The surface that the antibody Fv covered on its target, a cyclophilin-like domain-containing protein from Pseudomonadota, was formed by strands bearing aromatic and charged side chains, together with adjoining loops and a helical segment. All structures and binding effects described here were predicted computationally, and none was measured.

Target sequence: MKQKCTLPLLALIFISTFSLSEAKTVKIKITLESTTGQQSHTATLEDNPTAQALLAQLPLTLKAENYGGIEKIAYLPQKLPDSPSHNGNFAPKAGDVTYYAPWGNLALFHGSTKPANGLVYLGRFASEFRPSATANQIRIERIE

Starting Fv sequences: VH: QITLKESGPTLVKPTQTLTLTCTFSGFSLDEYRLRISWIRQPPGKALEWLASIFEDDSKEYNPSLKSRLTVTKDTSKNQVVLTMTNMDPVDTATYYCARTDGNTPDYWGQGTLVTVSS VL: DIQMTQSPSSLSTSVGDRVTITCRASQDIRFMLAWYQQKPGKAPKLLIYDASTLHSGVASRFSGSGSGTDFTFTISSLQPEDVATYFCQQSRTAPVTFGQGTKLEIK

In silico complex, binder last:
């Protein structure tokens, strides 16, 4: 009894692995509210542990406050984890979206200052950020 | 070393304007979240915040006293100046300047007693 | 404005005793509370900020706790040099406000 063995044809498997571990760009919408209206701005966030923890709390509605002449701030309900690679190693400038760890607040810059330990970079607004001095509430929501 | 020192008159008459100068050293006002605050303490009473000034020249005033207060600075001299108008005997207090980290005064001057009497 | 109410207004106790002072805020201030020591004729000295964090150089017998509206300041073992008036201060929002103080004396 004779068995026929045929050699299997080697199929060239084209592995198009687009397993790009690209840092996923996440956008948020920040809406500032005052008695005279509202302003909305889109920000793109970094892929760091602090920004991810912020995203996990969204949507948020927070009291907004002025701090000095260059920041609009809002206290978070829970403190965020640190991102050592984004902490204290940048000079804040207008349009920066940041987190100040010692107080547990978002700091939305509309002016510039020196680097500060405890100040974590989260991302930037896509357009000019000029918040109304009377804006006293912010809503923060993820944009898909 | 961080130091602050208040200077100015210790006796003023009712209706006069009080001007106090805070001279500070050992830190820069351009460090993040720092400001200089003026705080007073009437004899035997609680401390009362009056005003603060930031390096960017923004200012905050106690709303109950805002119409009477002006705070200014001279960064080249490390000085902050408080002006308080229309002094009255109830304004008799020790006046302090303090370095303030956020909303927390962490280093204080020795204070100066200002007495308001005819 | 956020009112700060301290209790007791005065306290007399013995060296080595545990001292407890309370502070109540009229609104939620999260953890944003400081404690100060003030000796006669002297400026206040910051002891504790953010409710429970010791300021630099402050002895470990001082501690603080609480959040929201109710806060506690403790001296674990009173020393002779602790005779002073103690104040709480909310740092949550302007105008920043202070308690009336607790005068601490030794029997």
């Amino acid at each position: 009894m004779k068995q026929k063995c045929t050699l299997p044809l080697l199929a060239l498997i084209f592995i198009s692995t687009f397993s790009l571990s690209e840092a996923k760009t996440v956008k948020i919408k920040i809406t500032l509210e005052s008695t005279t209206g509202q302003q909305s701005h889109t920000a793109t966030l970094e892929d760091n542990p602090t920004a991810q923890a912020l995203l996990a709390q969204l949507p948020l509605t927070l009291k907004a406050e002025n701090y000095g002449g260059i920041e609009k701030i809002a206290y978070l309900p829970q403190k965020l984890p640190d991102s050592p690679s984004h902490n204290g190693n940048f000079a804040p400038k207008a349009g920066d979206v940041t987190y100040y760890a010692p107080w547990g607040n978002l700091a939305l810059f509309h002016g510039s200052t020196k680097p500060a330990n405890g100040l974590v970079y989260l991302g930037r607004f896509a357009s000019e950020f000029r918040p109304s001095a009377t804006a006293n509430q912010i809503r923060i929501e993820r944009i898909e | 070393q961080i130091t602050l020192k208040e200077s100015g008159p210790t006796l003023v008459k009712p209706t006069q304007t009080l001007t106090l100068t805070c001279t500070f050293s050992g830190f820069s006002l351009d460090e993040y979240r720092l400001r200089i605050s003026w705080i007073r303490q009437p004899p035997g009473k609680a401390l009362e915040w009056l005003a603060s000034i930031f390096e960017d020249d923004s200012k905050e005033y106690n709303p109950s006293l805002k119409s009477r207060l002006t705070v200014t600075k001279d960064t080249s001299k490390n000085q902050v100046v408080l002006t308080m108008t229309n002094m009255d005997p109830v304004d008799t207090a020790t006046y302090y300047c303090a370095r303030t980290d956020g909303n927390t005064p962490d280093y204080w001057g020795q204070g100066t007693l200002v007495t308001v009497s005819s | 404005d956020i009112q700060m109410t301290q209790s007791p207004s005065s306290l007399s106790t013995s060296v080595g005793d545990r001292v407890t002072i309370t502070c109540r805020a009229s609104q939620d201030i999260r953890f944003m509370l400081a404690w100060y020591q003030q000796k006669p004729g002297k400026a206040p000295k910051l002891l504790i900020y953010d409710a429970s964090t010791l300021h630099s150089g402050v002895a470990s017998r001082f501690s603080g706790s609480g959040s929201g509206t109710d806060f506690t300041f403790t001296i674990s073992s009173l020393q002779p040099e602790d005779v002073a008036t103690y104040f709480c201060q909310q740092s949550r929002t302007a105008p920043v406000t202070f308690g009336q103080g607790t005068k601490l004396e030794i029997k």

Binder residues are marked HC (heavy chain) or LC (light chain), and unmarked residues belong to the target. Numbering is sequential along each chain and follows no antibody scheme. Each candidate was made from, and compared with, the best design so far, termed the reference.

The first candidate combined HC p.Asp56Glu in CDR-H2 with LC p.Thr93Ser in CDR-L3. The aspartate had hydrogen-bonded to the backbone of Gly69, while the threonine had only grazed Lys63 and Glu65. The pair was predicted to strengthen binding, and both mutations entered the reference. HC Glu56 kept the bond and also rested against Ile70, LC Ser93 brushed Glu65, and HC Glu55 gained a hydrogen bond to Thr113, although some packing on Gly68, Lys79 and Lys114 was lost. The longer reach of glutamate may have helped, but neither mutation was tested alone.

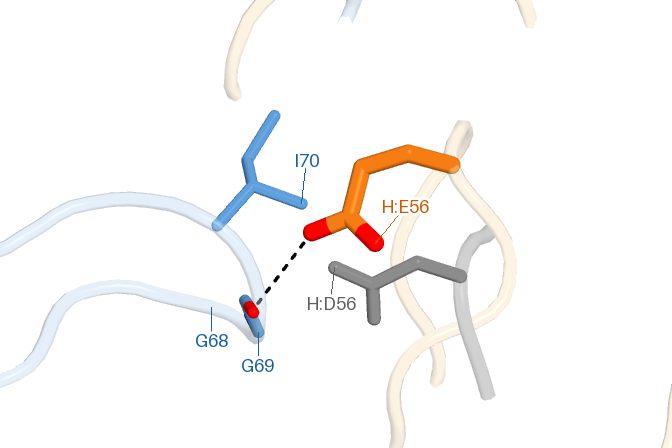
HC p.Asp56Glu beside Gly68, Gly69 and Ile70, with the old side chain in gray, the new one in orange and target residues in blue. The close-ups each come from a single predicted structure, whose polar contacts are dashed; only those that persist from model to model count as bonds in the text.

LC p.Arg92Phe replaced a CDR-L3 arginine that formed a salt bridge with Glu65 and lay against Tyr75, close to the like charge of Lys63. This candidate was predicted to bind more weakly. The phenylalanine packed against Lys63 instead, and contacts elsewhere with Trp103 and Thr113 lapsed. Relief of charge repulsion apparently did not repay the loss of the arginine's interactions.

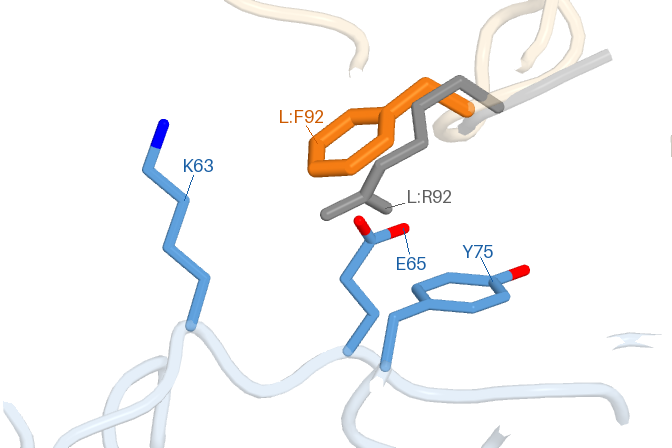
LC p.Arg92Phe with target residues Lys63, Glu65 and Tyr75.

In CDR-H1, HC p.Tyr32Val exchanged a tyrosine that hydrogen-bonded to Glu71 and nestled among Glu71, Tyr100, Phe109, Thr113, Ala116 and Leu119. The mutation was predicted to weaken binding. Valine reached only Thr113 and Ala116, and neighbouring HC Arg33 lost its contacts with Trp103 and Asn105. A short side chain without a hydroxyl probably could neither fill this pocket nor satisfy Glu71.

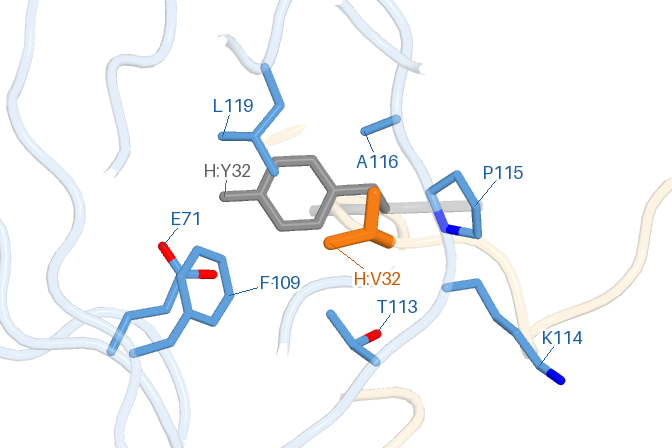
HC p.Tyr32Val among target residues including Glu71, Phe109, Thr113, Ala116 and Leu119.

The CDR-L1 methionine altered by LC p.Met32Ser had leaned on Tyr75 and Trp103. Much weaker binding was predicted. Serine made no lasting target contact, and LC Arg30 lost its hydrogen bond to the Trp103 backbone. The flexible, nonpolar methionine likely fitted against the two aromatic rings in a way that a small polar residue could not.

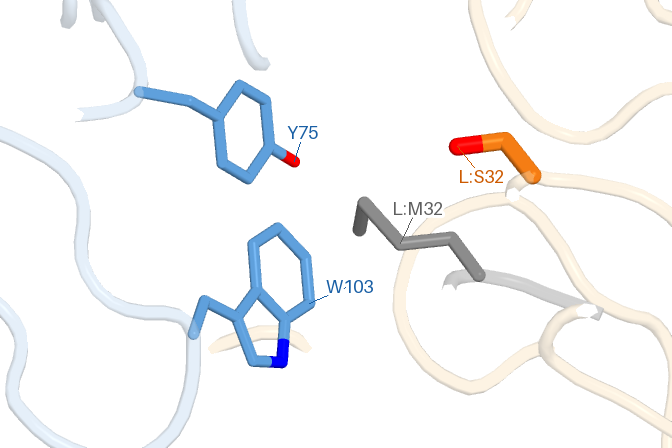
LC p.Met32Ser beside Tyr75 and Trp103 of the target.

Another candidate joined HC p.Tyr32Trp, at the tyrosine bonded to Glu71, with HC p.Phe54His, at a CDR-H2 ring that covered Tyr67 and Gly68. It was predicted to bind far more weakly. The complex could not be modelled reliably, so no new contacts could be assigned. Tryptophan may have crowded the pocket, or histidine may have offered a poorer nonpolar surface, but their effects could not be separated.

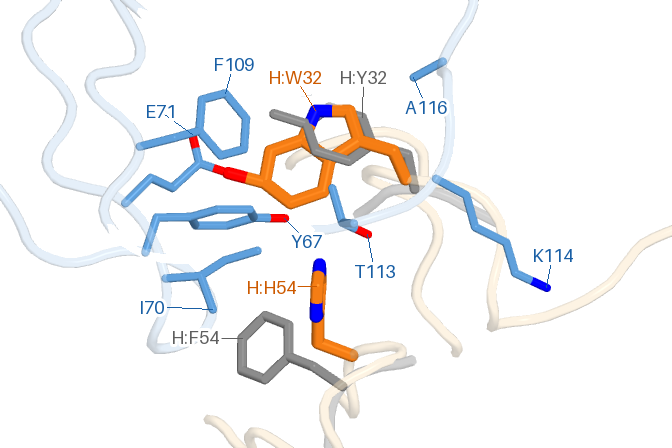
HC p.Tyr32Trp and HC p.Phe54His with target residues including Tyr67, Ile70, Glu71 and Phe109.

LC p.Arg92Ser returned to the arginine that engaged Glu65 and Tyr75, and was predicted to weaken binding. Serine scarcely reached Glu65, while LC Arg30 and LC Met32 both lost their hold on Trp103. Since an aromatic and a small polar replacement had fared alike, the position seemed to need the length and charge of arginine.

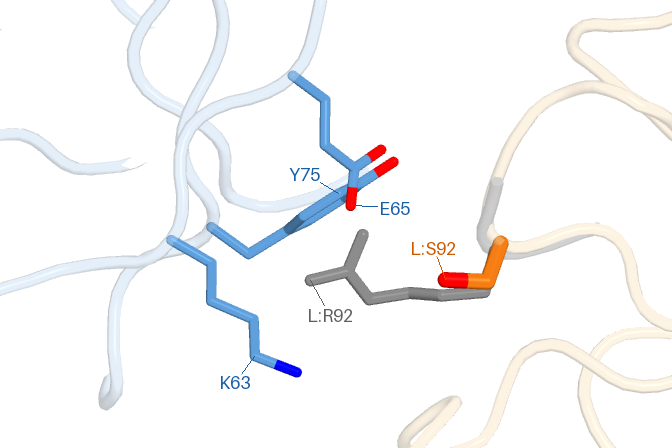
LC p.Arg92Ser near target residues Lys63, Glu65 and Tyr75.

HC p.Glu55Ser in CDR-H2 was paired with LC p.Arg30Leu in CDR-L1. The glutamate had hydrogen-bonded to Thr113, and the arginine had lain along Tyr75 while bonding to the Trp103 backbone. Together the mutations were predicted to weaken binding greatly. Leucine preserved only the Tyr75 packing, and serine had no stable target partner. Either missing hydrogen bond could have contributed.

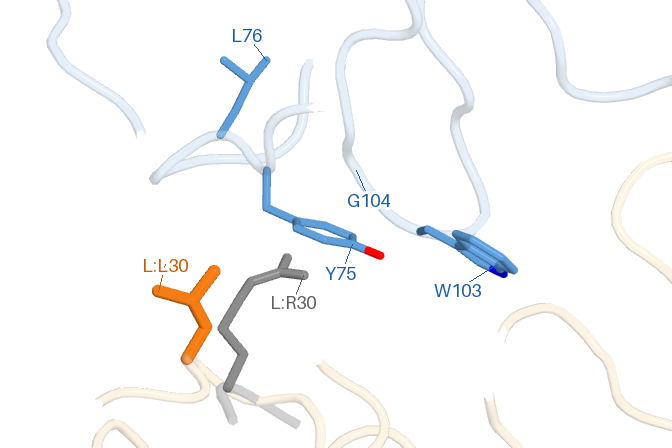
LC p.Arg30Leu with Tyr75, Leu76, Trp103 and Gly104 of the target.

LC p.Ser93Gly removed a CDR-L3 side chain in marginal contact with Glu65. The candidate was predicted to bind more tightly and became the reference. Glycine made no persistent target contact, but LC Gln27 gained a hydrogen bond to Lys63. The benefit was probably indirect, perhaps because a smaller, more flexible residue let the loop settle.

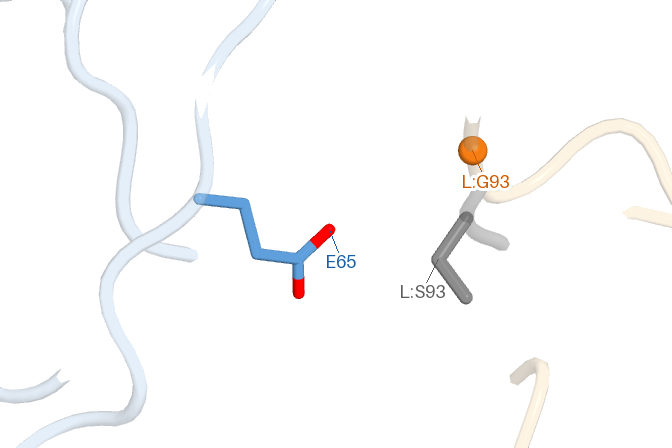
LC p.Ser93Gly beside target residue Glu65.

With LC p.Arg30Tyr, the arginine spanning Tyr75 and the Trp103 backbone was mutated alone. Binding was predicted to be far weaker. Tyrosine still packed against Tyr75 but lacked the bond to Trp103, and a new hydrogen bond from the LC Arg92 backbone to Tyr75 did not compensate. This suggested that arginine mattered as a long hydrogen-bond donor, beyond its packing.

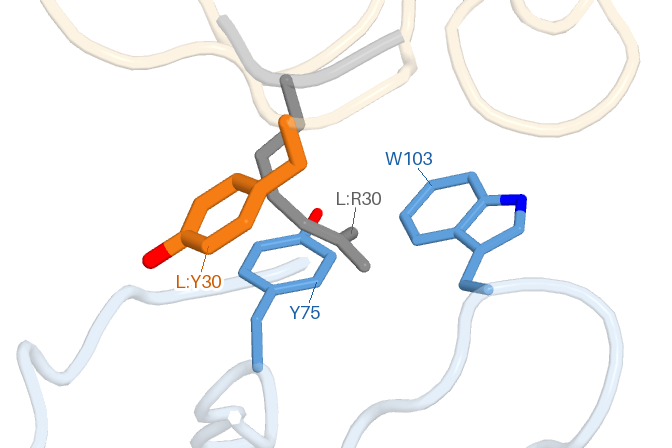
LC p.Arg30Tyr with target residues Tyr75 and Trp103.

LC p.Arg30Gly changed the same arginine alongside LC p.Ser91Tyr, at a CDR-L3 serine with no regular target contact. This candidate was predicted to bind much more weakly. Neither new residue engaged the target, and the hydrogen bond from the HC Gly102 backbone to Tyr67 disappeared, as did the LC Gln27 bond and the packing of LC Met32 on Trp103. Both arginine removal and added bulk were plausible causes.

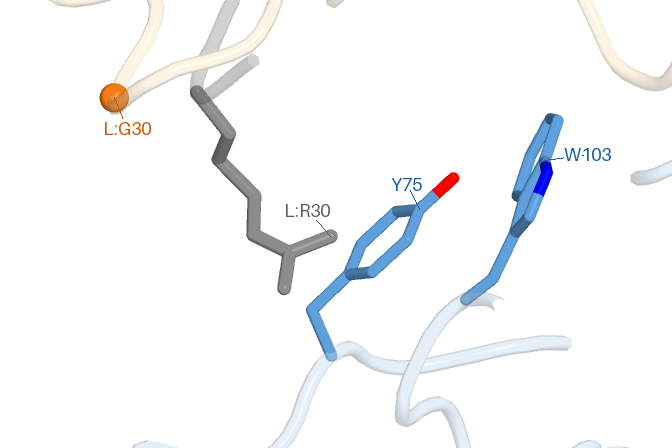
LC p.Arg30Gly next to Tyr75 and Trp103 of the target.

LC p.Ser91Thr added just a methyl group to that noncontacting serine. The mutation was predicted to weaken binding sharply. Threonine likewise stayed clear of the target, and only the bond between LC Gln27 and Lys63 was lost. The contacts did not explain so large an effect, although tight packing within the binder might.

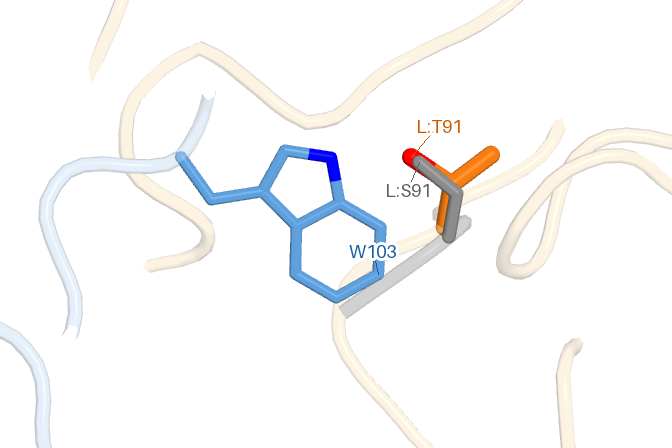
LC p.Ser91Thr and target residue Trp103.

LC p.Ser91Arg placed a long, charged side chain at the same site, and far weaker binding was predicted. The arginine reached Trp103, but hydrogen bonds from HC Gly102, LC Gln27 and LC Arg30 to the target were lost. Every replacement tried here was larger than serine, which pointed to a position with little spare room.

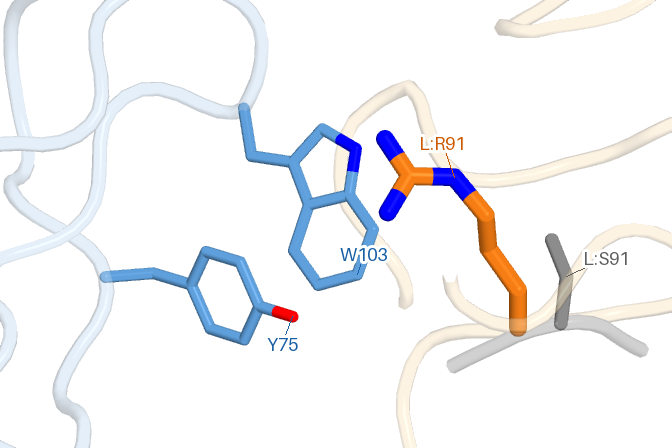
LC p.Ser91Arg with target residues Tyr75 and Trp103.

In CDR-L1, LC p.Phe31Trp enlarged a ring that lightly touched Pro102 and Trp103. The candidate was predicted to bind much more weakly. The new ring only skimmed Trp103, LC Arg30 switched its hydrogen bond from the backbone of Trp103 to that of Leu76, and HC Gly102 released Tyr67. The extra bulk may have shifted the loops around it.

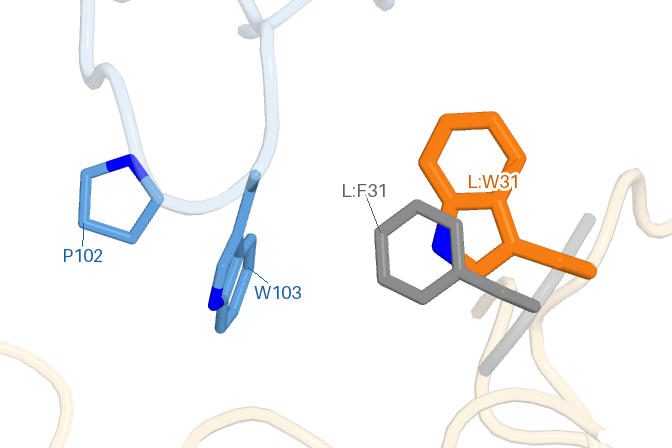
LC p.Phe31Trp beside Pro102 and Trp103 of the target.

LC p.Met32Gly took away the side chain resting on Tyr75 and Trp103, and was predicted to weaken binding greatly. Glycine kept neither contact, and the bonds made by LC Arg30 and HC Gly102 lapsed, though LC Arg92 gained packing against Glu65. As with serine, leaving the aromatic patch uncovered was the likely cost.

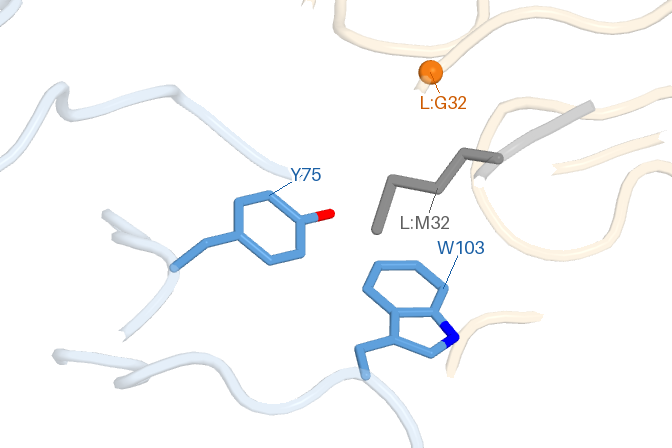
LC p.Met32Gly with target residues Tyr75 and Trp103.

In CDR-H3, HC p.Asn103Arg replaced an asparagine in glancing contact with Tyr67. Weaker binding was predicted, even though the arginine packed against Tyr67 and formed a salt bridge with Glu65. The LC Gln27 bond was lost, but the contacts gave no clear explanation. A second cation may have been costly to desolvate beside a glutamate already paired with LC Arg92.

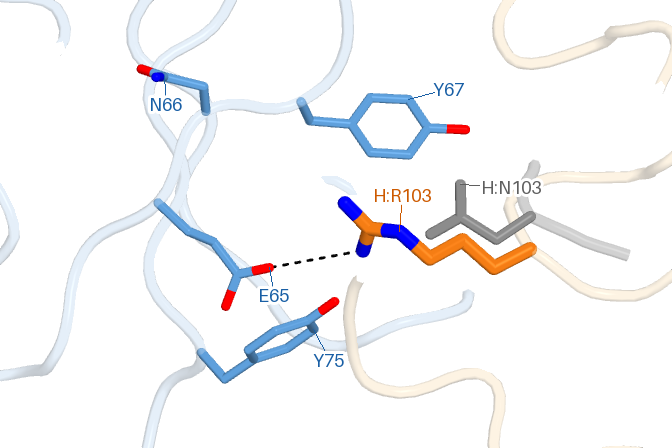
HC p.Asn103Arg among target residues Glu65, Asn66, Tyr67 and Tyr75.

HC p.Ser58Pro altered a CDR-H2 serine that sat against Gly69 and hydrogen-bonded to its backbone. This candidate was predicted to bind far more weakly. Proline touched Gly68 and Ile70 without making the bond, while HC Glu55 lost Thr113 and HC Glu56 lost Ile70. Rigid and unable to donate a hydrogen bond, proline probably disturbed the fit between the two loops.

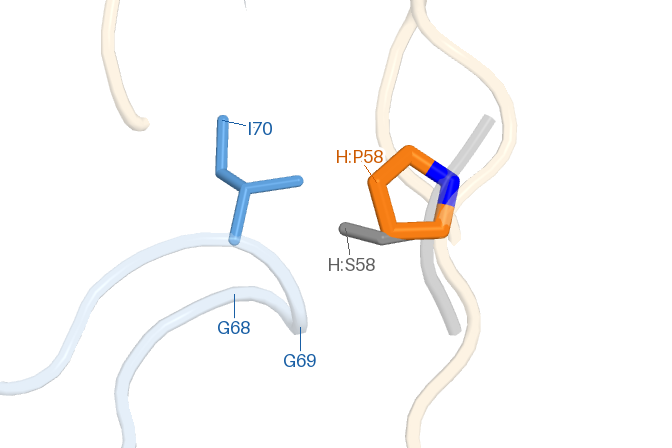
HC p.Ser58Pro beside Gly68, Gly69 and Ile70 of the target.

HC p.Ser28Glu introduced a negative charge at a CDR-H1 position with no sustained target contact. It was predicted to strengthen binding and was carried into the reference. Glutamate made no steady contact either, and the LC Gln27 bond to Lys63 was lost, so direct contacts did not account for the gain. Longer-range attraction to a positive residue such as Lys114 was one possibility.

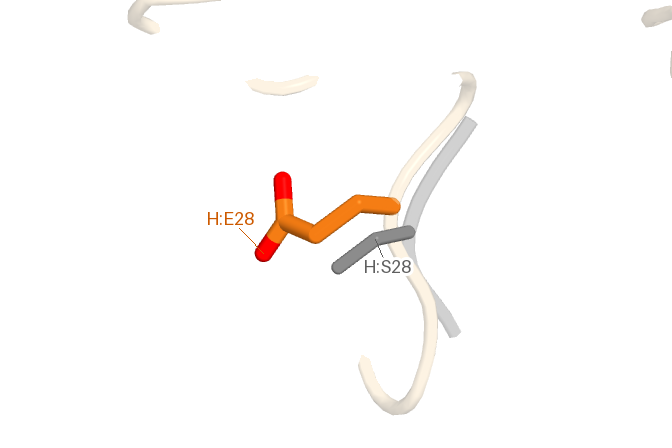
HC p.Ser28Glu, with no target residue near enough to be drawn.

The best design overall thus carried HC p.Ser28Glu, HC p.Asp56Glu and LC p.Thr93Gly, the last reached by way of serine. It was predicted to bind far more tightly than the starting Fv, and its interface was modelled with confidence.

Final Fv sequences: VH: QITLKESGPTLVKPTQTLTLTCTFSGFELDEYRLRISWIRQPPGKALEWLASIFEEDSKEYNPSLKSRLTVTKDTSKNQVVLTMTNMDPVDTATYYCARTDGNTPDYWGQGTLVTVSS VL: DIQMTQSPSSLSTSVGDRVTITCRASQDIRFMLAWYQQKPGKAPKLLIYDASTLHSGVASRFSGSGSGTDFTFTISSLQPEDVATYFCQQSRGAPVTFGQGTKLEIK

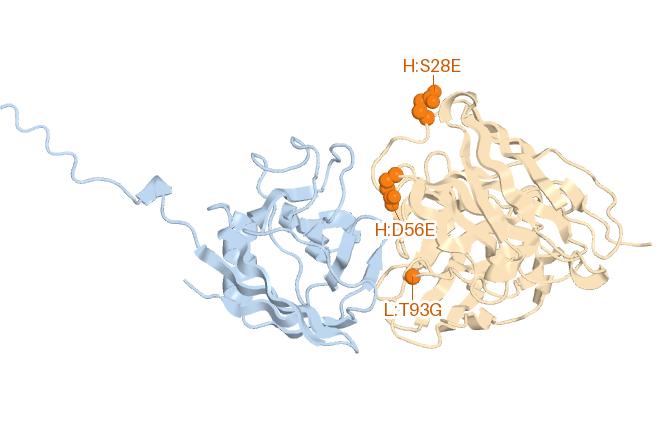
The whole final complex, with the target in pale blue, the binder in pale orange and side chains differing from the start as orange spheres.

Taken together, the predictions favoured a heavy chain with HC Tyr32 filling the pocket beside Glu71 and with HC Glu56 and HC Ser58 hydrogen-bonding to the Gly69 backbone. They retained the HC Arg33 salt bridge to Glu71, the HC Glu55 bond to Thr113, and the contacts of HC Phe54 and HC Gly102 with Tyr67, though none of these residues was mutated alone. In the light chain they favoured nonpolar LC Met32 against Tyr75 and Trp103, the long donor LC Arg30 reaching the Trp103 backbone, and cationic LC Arg92 opposite Glu65. At the margins, glutamate was preferred at HC position 28 and glycine at LC position 93. The predictions argued against shortening the main packing residues, trading hydrogen bonds for packing alone, enlarging LC Phe31 or LC Ser91, and placing proline at HC position 58 or arginine at HC position 103.